The target was a PTS EIIA type-2 domain-containing protein.

Target sequence: MKILDLIDPQCIKLELESRKKKELAEEMADLLFQSGKIKEKEKVKETMMEREKKGSSGIGEGIAIPHIMSSEVSQTLMAFGQSKKGINFASIDGKPIYLVFLLIGPANDAMLHLKILAKLCRFLHNSLFKEALLNANSKEEIIQAFAEEEKREG

Starting nanobody, numbered sequentially along the chain: QVKLQQSGGGLVQPGGSLRLSCAASESISFLDILGWYRQAPGNQRELVATILFRGSMLYADSVKGRFTISRDNAKNTVYLQMNNLEPGDTAVYYCNLMDTLRPYRPTEYWGQGTQVTVSS

A model of the two together, with the target as the first chain:
């Protein structure tokens, strides 16, 4: 399974505008809605906020991986957002987040969902991959960073 | 490398309770993904419960409210508390660890399996 196969270029947003959790949930749900991936953006936003109440998806070092199960999608997909200014997200290390990976999938794909989360976490331990995502100025650079890391990890 | 040693299980009457344990031979990261799966004869292995980073949890719909997953990091152990057991819970239960941190090691580890039988 290639992580890049889960990312539609329309679900990539550079320079996220959000500064707080609720704003980020809205911005990411809007991204999915405007790309045609979901029909009920408020439902997805609410599901994201409920997930965050169970424990922040901010895993430290500037990264958040919000992950939800939703009937709004028929297949697992990922949306990516980059923030230059940082977002207050109650991350495990108390620092702002700059890279956001929203993973959304139907409940019958839970096993795939977990495997993708684990693989993404392993990618994010590579500082060159993180730097490429942080410094990217185009969707093409984001896609290239994923492609290169996929080759390196196999 | 990491070995997952399961314990618990057995025969129980409907409505009863069991606790499954799964001890890892090495330290488990807070970022590792830990879970319990089950497989009944003739069926595919299915997710029962999982703990994600920061204590976020997922449960199969069929066990919500009856089963609780937990971890004890000091003992490198994950548990599954199973309450109000039903005959449909009869299966071999497997613990799973998905390694999120360590390069050059397998991404996934399975325990040996523990039989749970619920019979009237």
């Amino acid at each position: 399974m290639k992580i890049l196969d889960l990312i539609d270029p329309q679900c990539i947003k550079l320079e996220l505008e959000s500064r707080k959790k609720k704003e980020l949930a809205e911005e990411m749900a809007d991204l999915l809605f405007q790309s045609g991936k979901i029909k009920e953006k408020e439902k997805v936003k609410e599901t994201m906020m409920e997930r965050e109440k169970k424990g922040s998806s901010g895993i430290g070092e500037g990264i958040a991986i919000p992950h939800i199960m939703s009937s709004e999608v028929s297949q697992t997909l990922m949306a990516f957002g980059q923030s230059k200014k940082g977002i207050n997200f109650a991350s495990i290390d108390g620092k702002p987040i700059y890279l956001v990976f929203l993973l959304i999938g139907p409940a019958n794909d839970a096993m795939l969902h977990l495997k993708i989360l684990a693989k993404l976490c392993r990618f994010l331990h590579n500082s060159l991959f993180k730097e490429a995502l942080l410094n990217a100025n185009s969707k093409e650079e984001i896609i290239q960073a994923f492609a290169e890391e996929e080759k390196r990890e196999g | 490398q990491v070995k997952l040693q399961q314990s618990g299980g057995g025969l129980v009457q409907p409505g009863g309770s069991l606790r499954l344990s799964c001890a890892a031979s090495e330290s488990i990261s807070f970022l590792d993904i830990l879970g319990w799966y089950r497989q009944a004869p003739g069926n595919q292995r299915e997710l029962v419960a999982t703990i994600l980073f920061r204590g976020s949890m997922l449960y199969a719909d069929s066990v919500k409210g009856r089963f609780t997953i937990s971890r004890d990091n000091a003992k490198n152990t994950v548990y599954l508390q199973m309450n109000n057991l039903e005959p449909g819970d009869t299966a071999v239960y497997y613990c799973n660890l998905m390694d999120t941190l360590r390069p050059y090691r397998p991404t996934e580890y399975w325990g040996q399996g523990t039989q749970v039988t619920v019979s009237s």

All structures and binding outcomes described here were computed rather than measured.

## Candidate 1: T100Y + R102I

In the binder's CDR3, T100 lay against target A118 and C121 and made a backbone hydrogen bond with target H125, while R102 made one with target R122. With T100Y + R102I in place, predicted binding fell. No reliable pose emerged. Tyrosine may have been too bulky so close to the target helix, though neither edit was tested alone.

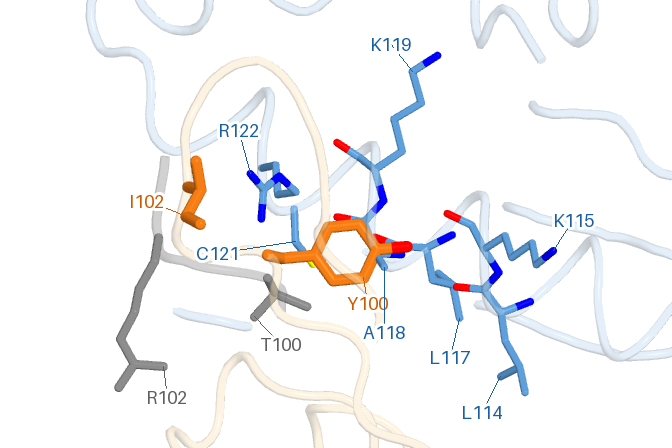
T100Y + R102I is overlaid on the earlier pose near target A118, C121 and R122, with old side chains gray, new ones orange and target residues blue. The close-ups each come from a single predicted structure, whose polar contacts are dashed; the text counts only contacts that most of the models share.

## Candidate 2: S56Q + Y104W + R105W

The binder's S56, in CDR2, grazed target R51, K54 and H67. In CDR3, Y104 brushed target R122, with which R105 made a backbone hydrogen bond. The combination appeared detrimental to predicted binding. The binder could not be placed with confidence, perhaps because the larger side chains crowded the interface edge.

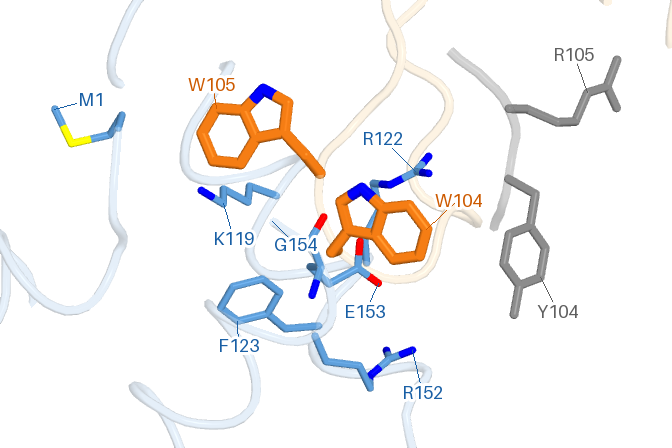
Y104W + R105W is overlaid on the earlier pose near target R122, F123 and R152.

## Candidate 3: T50L

T50, in CDR2, rested against target L114. The T50L mutant was expected to bind less avidly than the baseline, still the starting design. It had no dependable pose. Leucine would seem a natural partner for another leucine, so the loss suggested limited room or a need for threonine's hydroxyl.

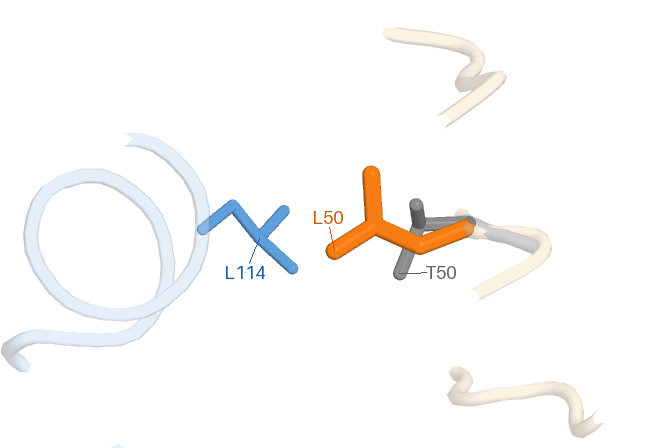
T50L is overlaid on the earlier pose beside target L114.

## Candidate 4: M57P + L58M + P103R

In CDR2, M57 had no lasting target contact and L58 skimmed target L114; in CDR3, P103 just reached target R122. The modelled interaction benefited greatly, and this variant became the baseline.

The new residues touched little, with only M58 grazing target M69. Elsewhere, binder R102 formed salt bridges with target E149 and E153, and binder S56 hydrogen-bonded to the backbone of target K54. Target R122 lost its salt bridge with binder D99 and its backbone hydrogen bonds with binder R102 and R105. Since proline restricts the backbone, adding one and removing another may have repositioned both loops.

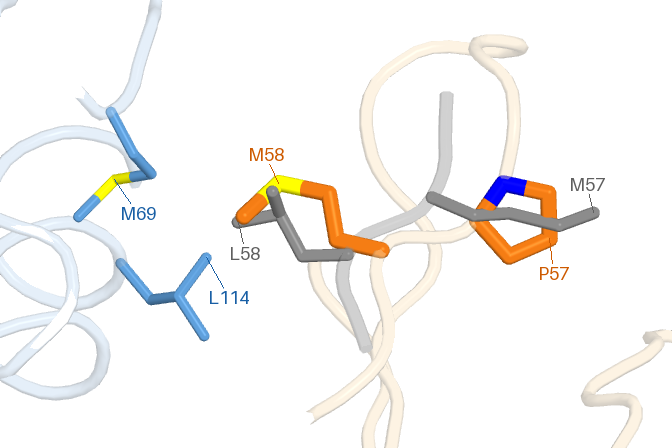
M57P + L58M is shown with target M69 and L114.

## Candidate 5: L52Y + F53R + S56L

Within CDR2, L52 contacted target H67 and L114, F53 contacted target I59, H67 and C121, and S56 bonded to the backbone of target K54. Computationally, this candidate bound very unfavorably compared with the baseline. No convincing pose remained. A charge facing a largely hydrophobic patch, added bulk or the lost serine hydroxyl could each have contributed.

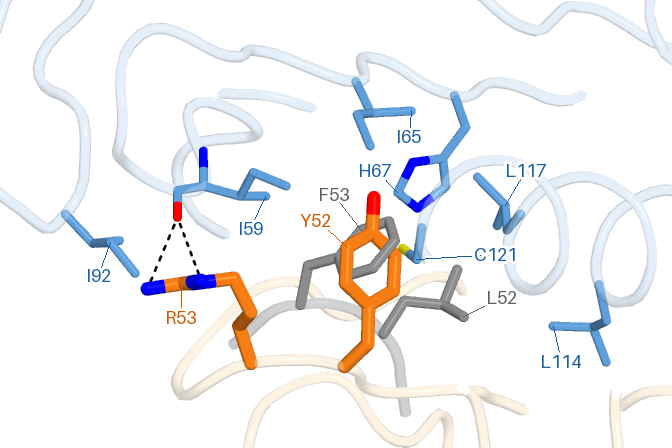
L52Y + F53R is shown with target I59, H67, L114 and C121.

## Candidate 6: S29H + L101S

S29, in CDR1, had no consistent partner, and L101, in CDR3, lightly touched target R122 and H125. According to the model, S29H + L101S likely enhanced binding, and both edits were carried forward.

Neither new residue added a contact. Binder F53 left target C121, and binder S56 lost its hydrogen bond, so the contacts did not explain the gain.

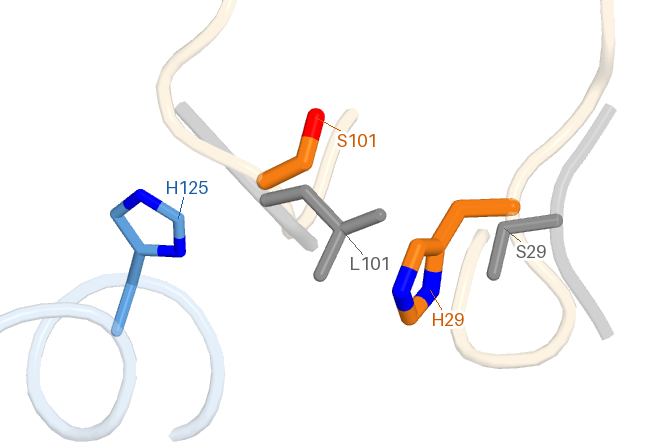
S29H + L101S is shown with target H125.

## Candidate 7: R54G + R102G

R54, in CDR2, made a backbone hydrogen bond with target R51 and leaned on target G55 and I92; binder R102 by now only grazed target R122. With both glycines in place, predicted binding stayed about level, and the baseline was kept.

The glycines made only faint contacts, and the pose shifted. In CDR1, H29 reached target H125, F30 moved from target I92 to I59 and E61, and L31 left target I59. Framework Y37 left target M111. Gains and losses may have balanced.

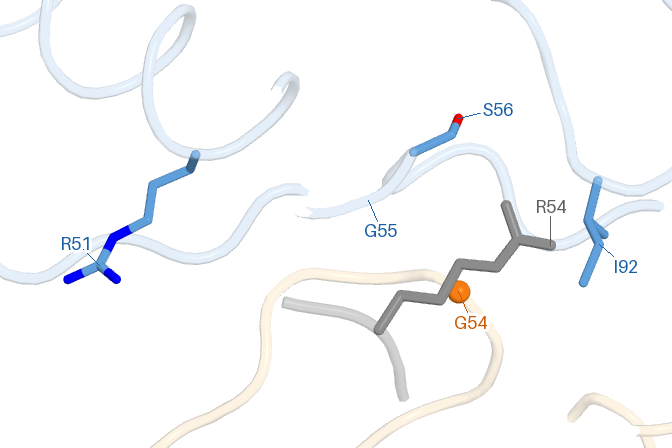
R54G is shown with target R51, G55, S56 and I92.

## Candidate 8: T50I + G55Y + T100N

Binder T50 sat against target L114, binder G55 in CDR2 brushed target K54, and binder T100 met target A118 and C121. The edits appeared strongly detrimental to predicted binding. No trustworthy pose was found. Isoleucine at position 50 may have repeated leucine's problem, but the other edits could also have mattered.

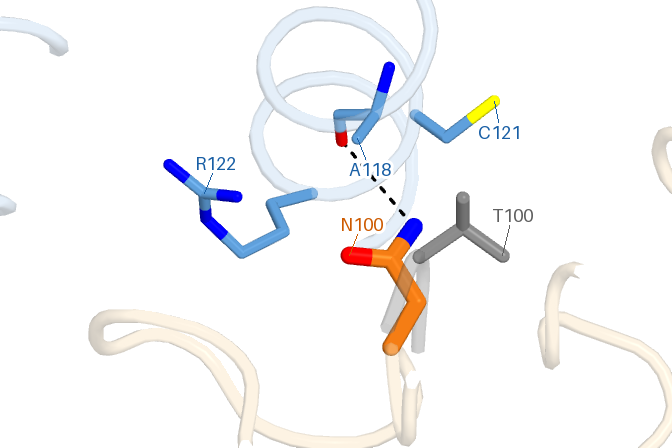
T100N is shown with target A118, C121 and R122.

## Candidate 9: Y104H

Y104, in CDR3, had no persistent target contact in the baseline. The Y104H mutant was expected to bind less avidly. Histidine found no partner either, and binder H29 gained contact with target H125, leaving the loss unexplained. Tyrosine may have helped support its own loop.

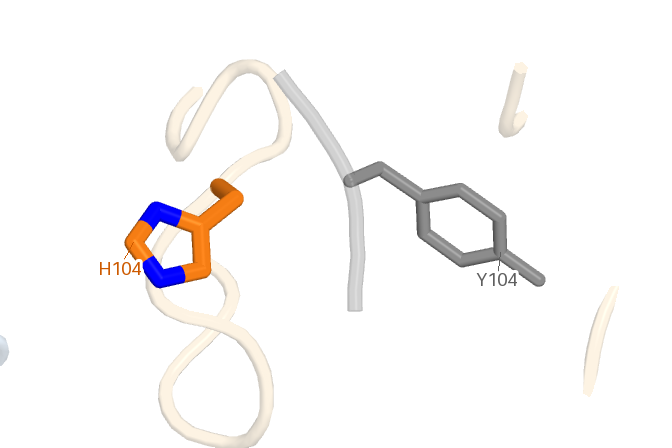
Y104H is shown with the old binder overlaid on the new pose and no target residue close enough to draw.

## Candidate 10: I33R + T50F + F53Q

I33, in CDR1, nestled among target L114, L117 and A118. Binder T50 also met target L114, and binder F53 lay on target S57 and I59. The modelled interaction suffered badly, and the binder had no reliable placement. Burying arginine against a hydrophobic helix face was a plausible cause, as was crowding by phenylalanine at position 50.

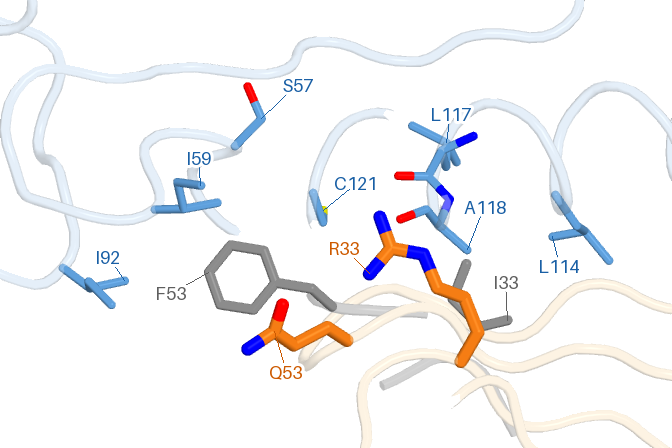
I33R + F53Q is overlaid on the earlier pose near target I59, L114, L117 and A118.

## Candidate 11: I33G + F53G + T100I

Binder I33 and T100 together covered target L114, L117, A118 and C121, while F53 met the target loop at S57 and I59. Computationally, this candidate compared very unfavorably with the baseline. Its pose was uncertain. Glycine at position 33 probably removed useful packing, and isoleucine may have fitted poorly at 100.

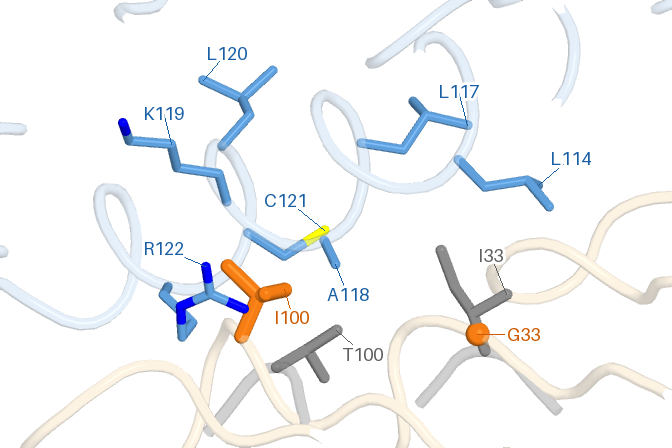
I33G + T100I is overlaid on the earlier pose near target L114, L117, A118 and C121.

## Candidate 12: I33L + T100W + T107Y

Binder I33 and T100 held that same helix face, and T107, in CDR3, rested on target R122. The model indicated that these edits likely diminished binding sharply. No credible pose resulted. The large aromatics may have pushed the helix away, so the conservative I33L could not be judged separately.

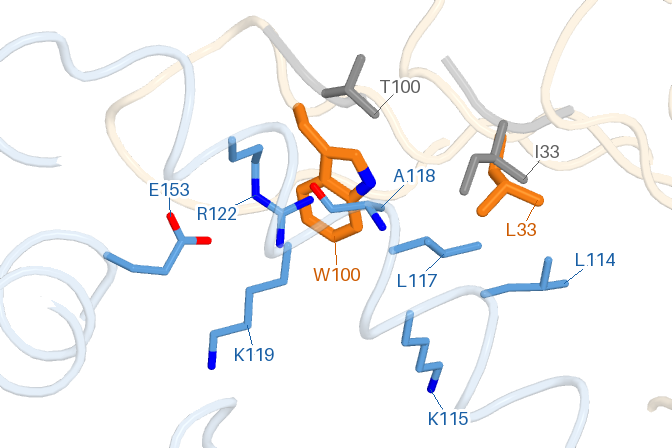
I33L + T100W is overlaid on the earlier pose near target L114, A118 and R122.

## Candidate 13: D99W + T100L

D99, in CDR3, made a backbone hydrogen bond with target R122, and its neighbor T100 touched target A118 and C121. With D99W + T100L in place, predicted binding fell steeply. Again the pose was unresolved. Every replacement of T100 had been larger and had accompanied a loss, suggesting a tight site, although none came alone.

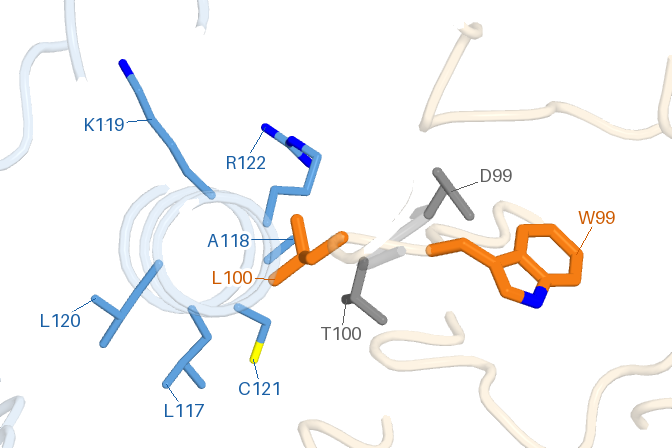
D99W + T100L is overlaid on the earlier pose near target A118, C121 and R122.

## Candidate 14: F53A

F53, in CDR2, lay against target S57 and I59. F53A appeared beneficial to predicted binding and joined the baseline.

Alanine kept contact with target I59 as the pose shifted. Binder H29 reached target H125, and binder F30 moved from target I92 to I59 and E61, while binder L31 and Y37 left target I59 and M111, respectively. Removing the ring may have let the binder settle better while a methyl group preserved some packing. Candidate 7 had made the same exchanges without benefit, so they were probably only part of the reason. The earlier glycine at 53 lacked that methyl and came with other edits.

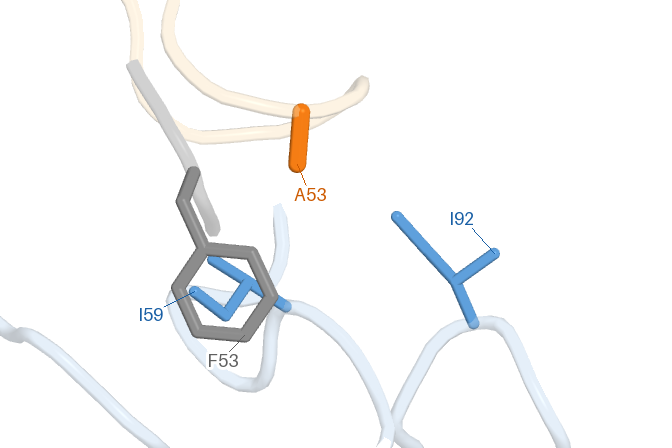
F53A is shown near target I59 and I92, with the old binder overlaid on the new pose.

## Candidate 15: P57I

P57, in CDR2, made glancing contact with target R51 and H67. The modelled interaction with the P57I variant suffered. Isoleucine touched the same residues just as lightly, and framework Y37 replaced L47 against target M111. Proline's value may therefore have lain in shaping the backbone, consistent with candidate 4.

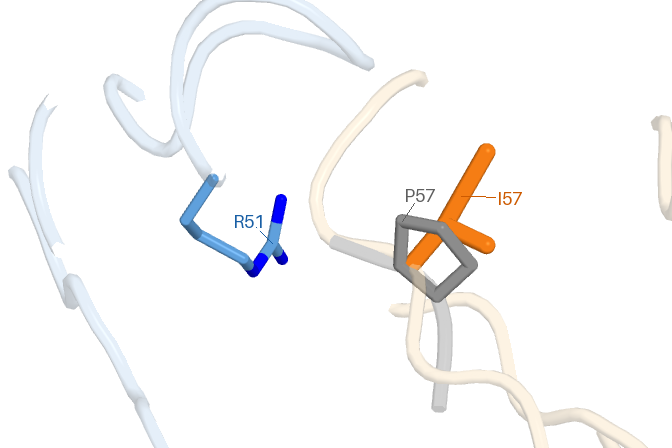
P57I is shown with target R51.

## Candidate 16: H29T + M98Y

Binder H29 leaned on target H125, and M98, in CDR3, on target L114 and A118. Computationally, the binder carrying H29T + M98Y bound much less favorably than the baseline.

T29 scarcely reached target H125, while Y98 kept methionine's partners. Binder Y37 again replaced L47 at target M111 and binder M58 gained target M69, but binder A53 lost target I59 and binder R102 approached the positive target R122. Weaker packing and charge repulsion may both have counted.

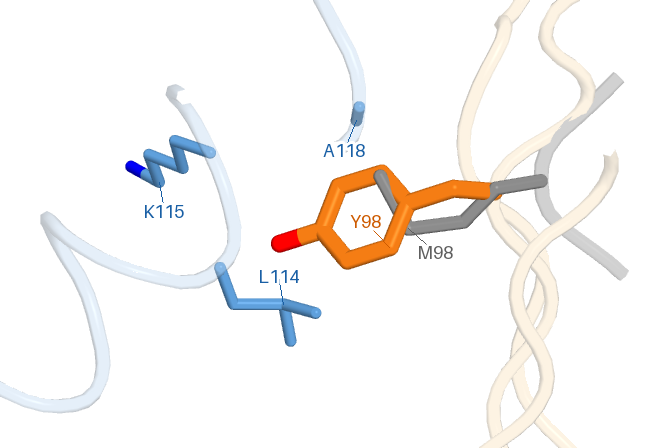
M98Y is shown with target L114, K115 and A118.

## Candidate 17: G55M

The binder's G55 skimmed the target's G55, S56 and I92. By the model's account, G55M likely diminished binding greatly.

Methionine packed against target S57, I65 and H67, but the pose moved. Binder F30 returned from target I59 and E61 to I92, binder L31 traded target L124 for I59, and binder Y37 regained target M111. The added bulk probably displaced CDR1, costing more than the new contacts supplied.

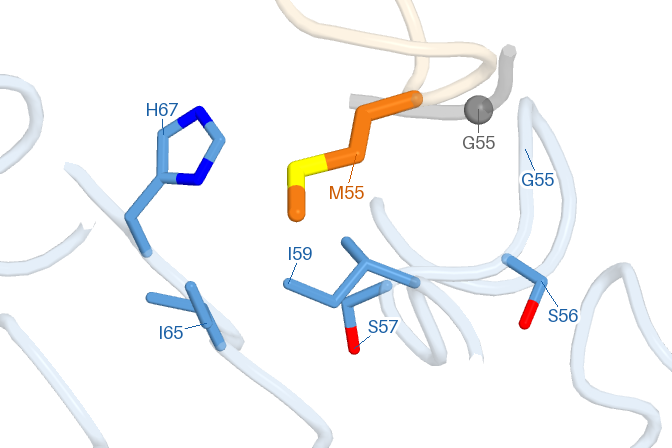
G55M is shown with target S57, I59, I65 and H67.

## Candidate 18: F30Y + S101L + R102G

Binder F30 lay across target I59, G60 and E61. In CDR3, S101 grazed target H125, and R102 sat near the similarly charged target R152. With these edits in place, predicted binding fell sharply.

Binder L101 packed against target H125, and G102 brushed target R122. In a shifted pose, binder Y30 lay on target I92 and Y37 on target M111, while H29 lost target H125 and L31 lost target C121 and L124. Tyrosine's hydroxyl may have fitted poorly, or leucine may have competed with CDR1 for the helix.

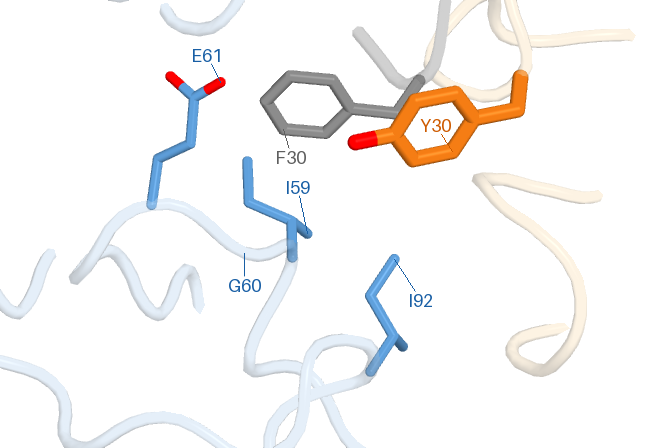
F30Y is shown with target I59, G60, E61 and I92.

## What this target wants from a binder

The best design was candidate 14, carrying S29H + F53A + M57P + L58M + L101S + P103R. It was predicted to bind far better than the start, with a confidently modelled interface.

Final sequence: QVKLQQSGGGLVQPGGSLRLSCAASESIHFLDILGWYRQAPGNQRELVATILARGSPMYADSVKGRFTISRDNAKNTVYLQMNNLEPGDTAVYYCNLMDTSRRYRPTEYWGQGTQVTVSS

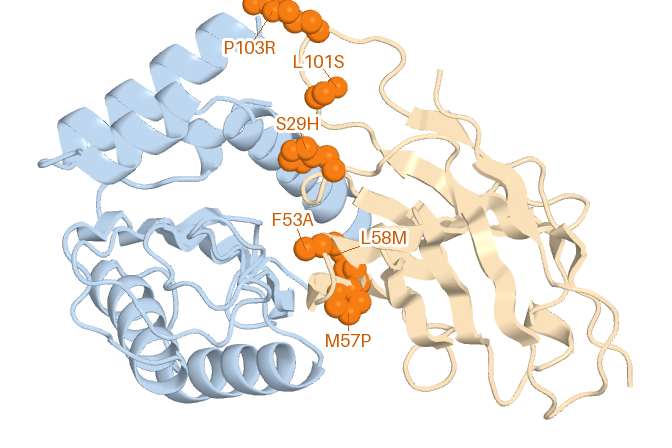
The final complex is shown with the target pale blue, the binder pale orange and side chains that differ from the start as orange spheres.

The predictions favored compact, largely hydrophobic coverage of the target helix from M111 to H125. Binder L47 met target M111, binder I33, T50 and M98 gathered around target L114, and binder H29, L31 and T100 covered the end near target H125. Small threonines were preferred at 50 and apparently at 100, which hydrogen-bonded to target H125; only position 50 was tested alone.

Around target I59, the predictions favored an aromatic F30 and an aliphatic L52 on the binder, with small side chains nearby in CDR2. Single edits supported alanine at 53, glycine at 55 and proline at 57, as well as keeping Y104 in CDR3.

They disfavored extra bulk at binder positions 50 and 55 and, less certainly, bulk at 100 or charge at 33 and 53. A new contact was no assurance of better predicted binding, especially when it pulled CDR1 away from the target's helix and I59 loop.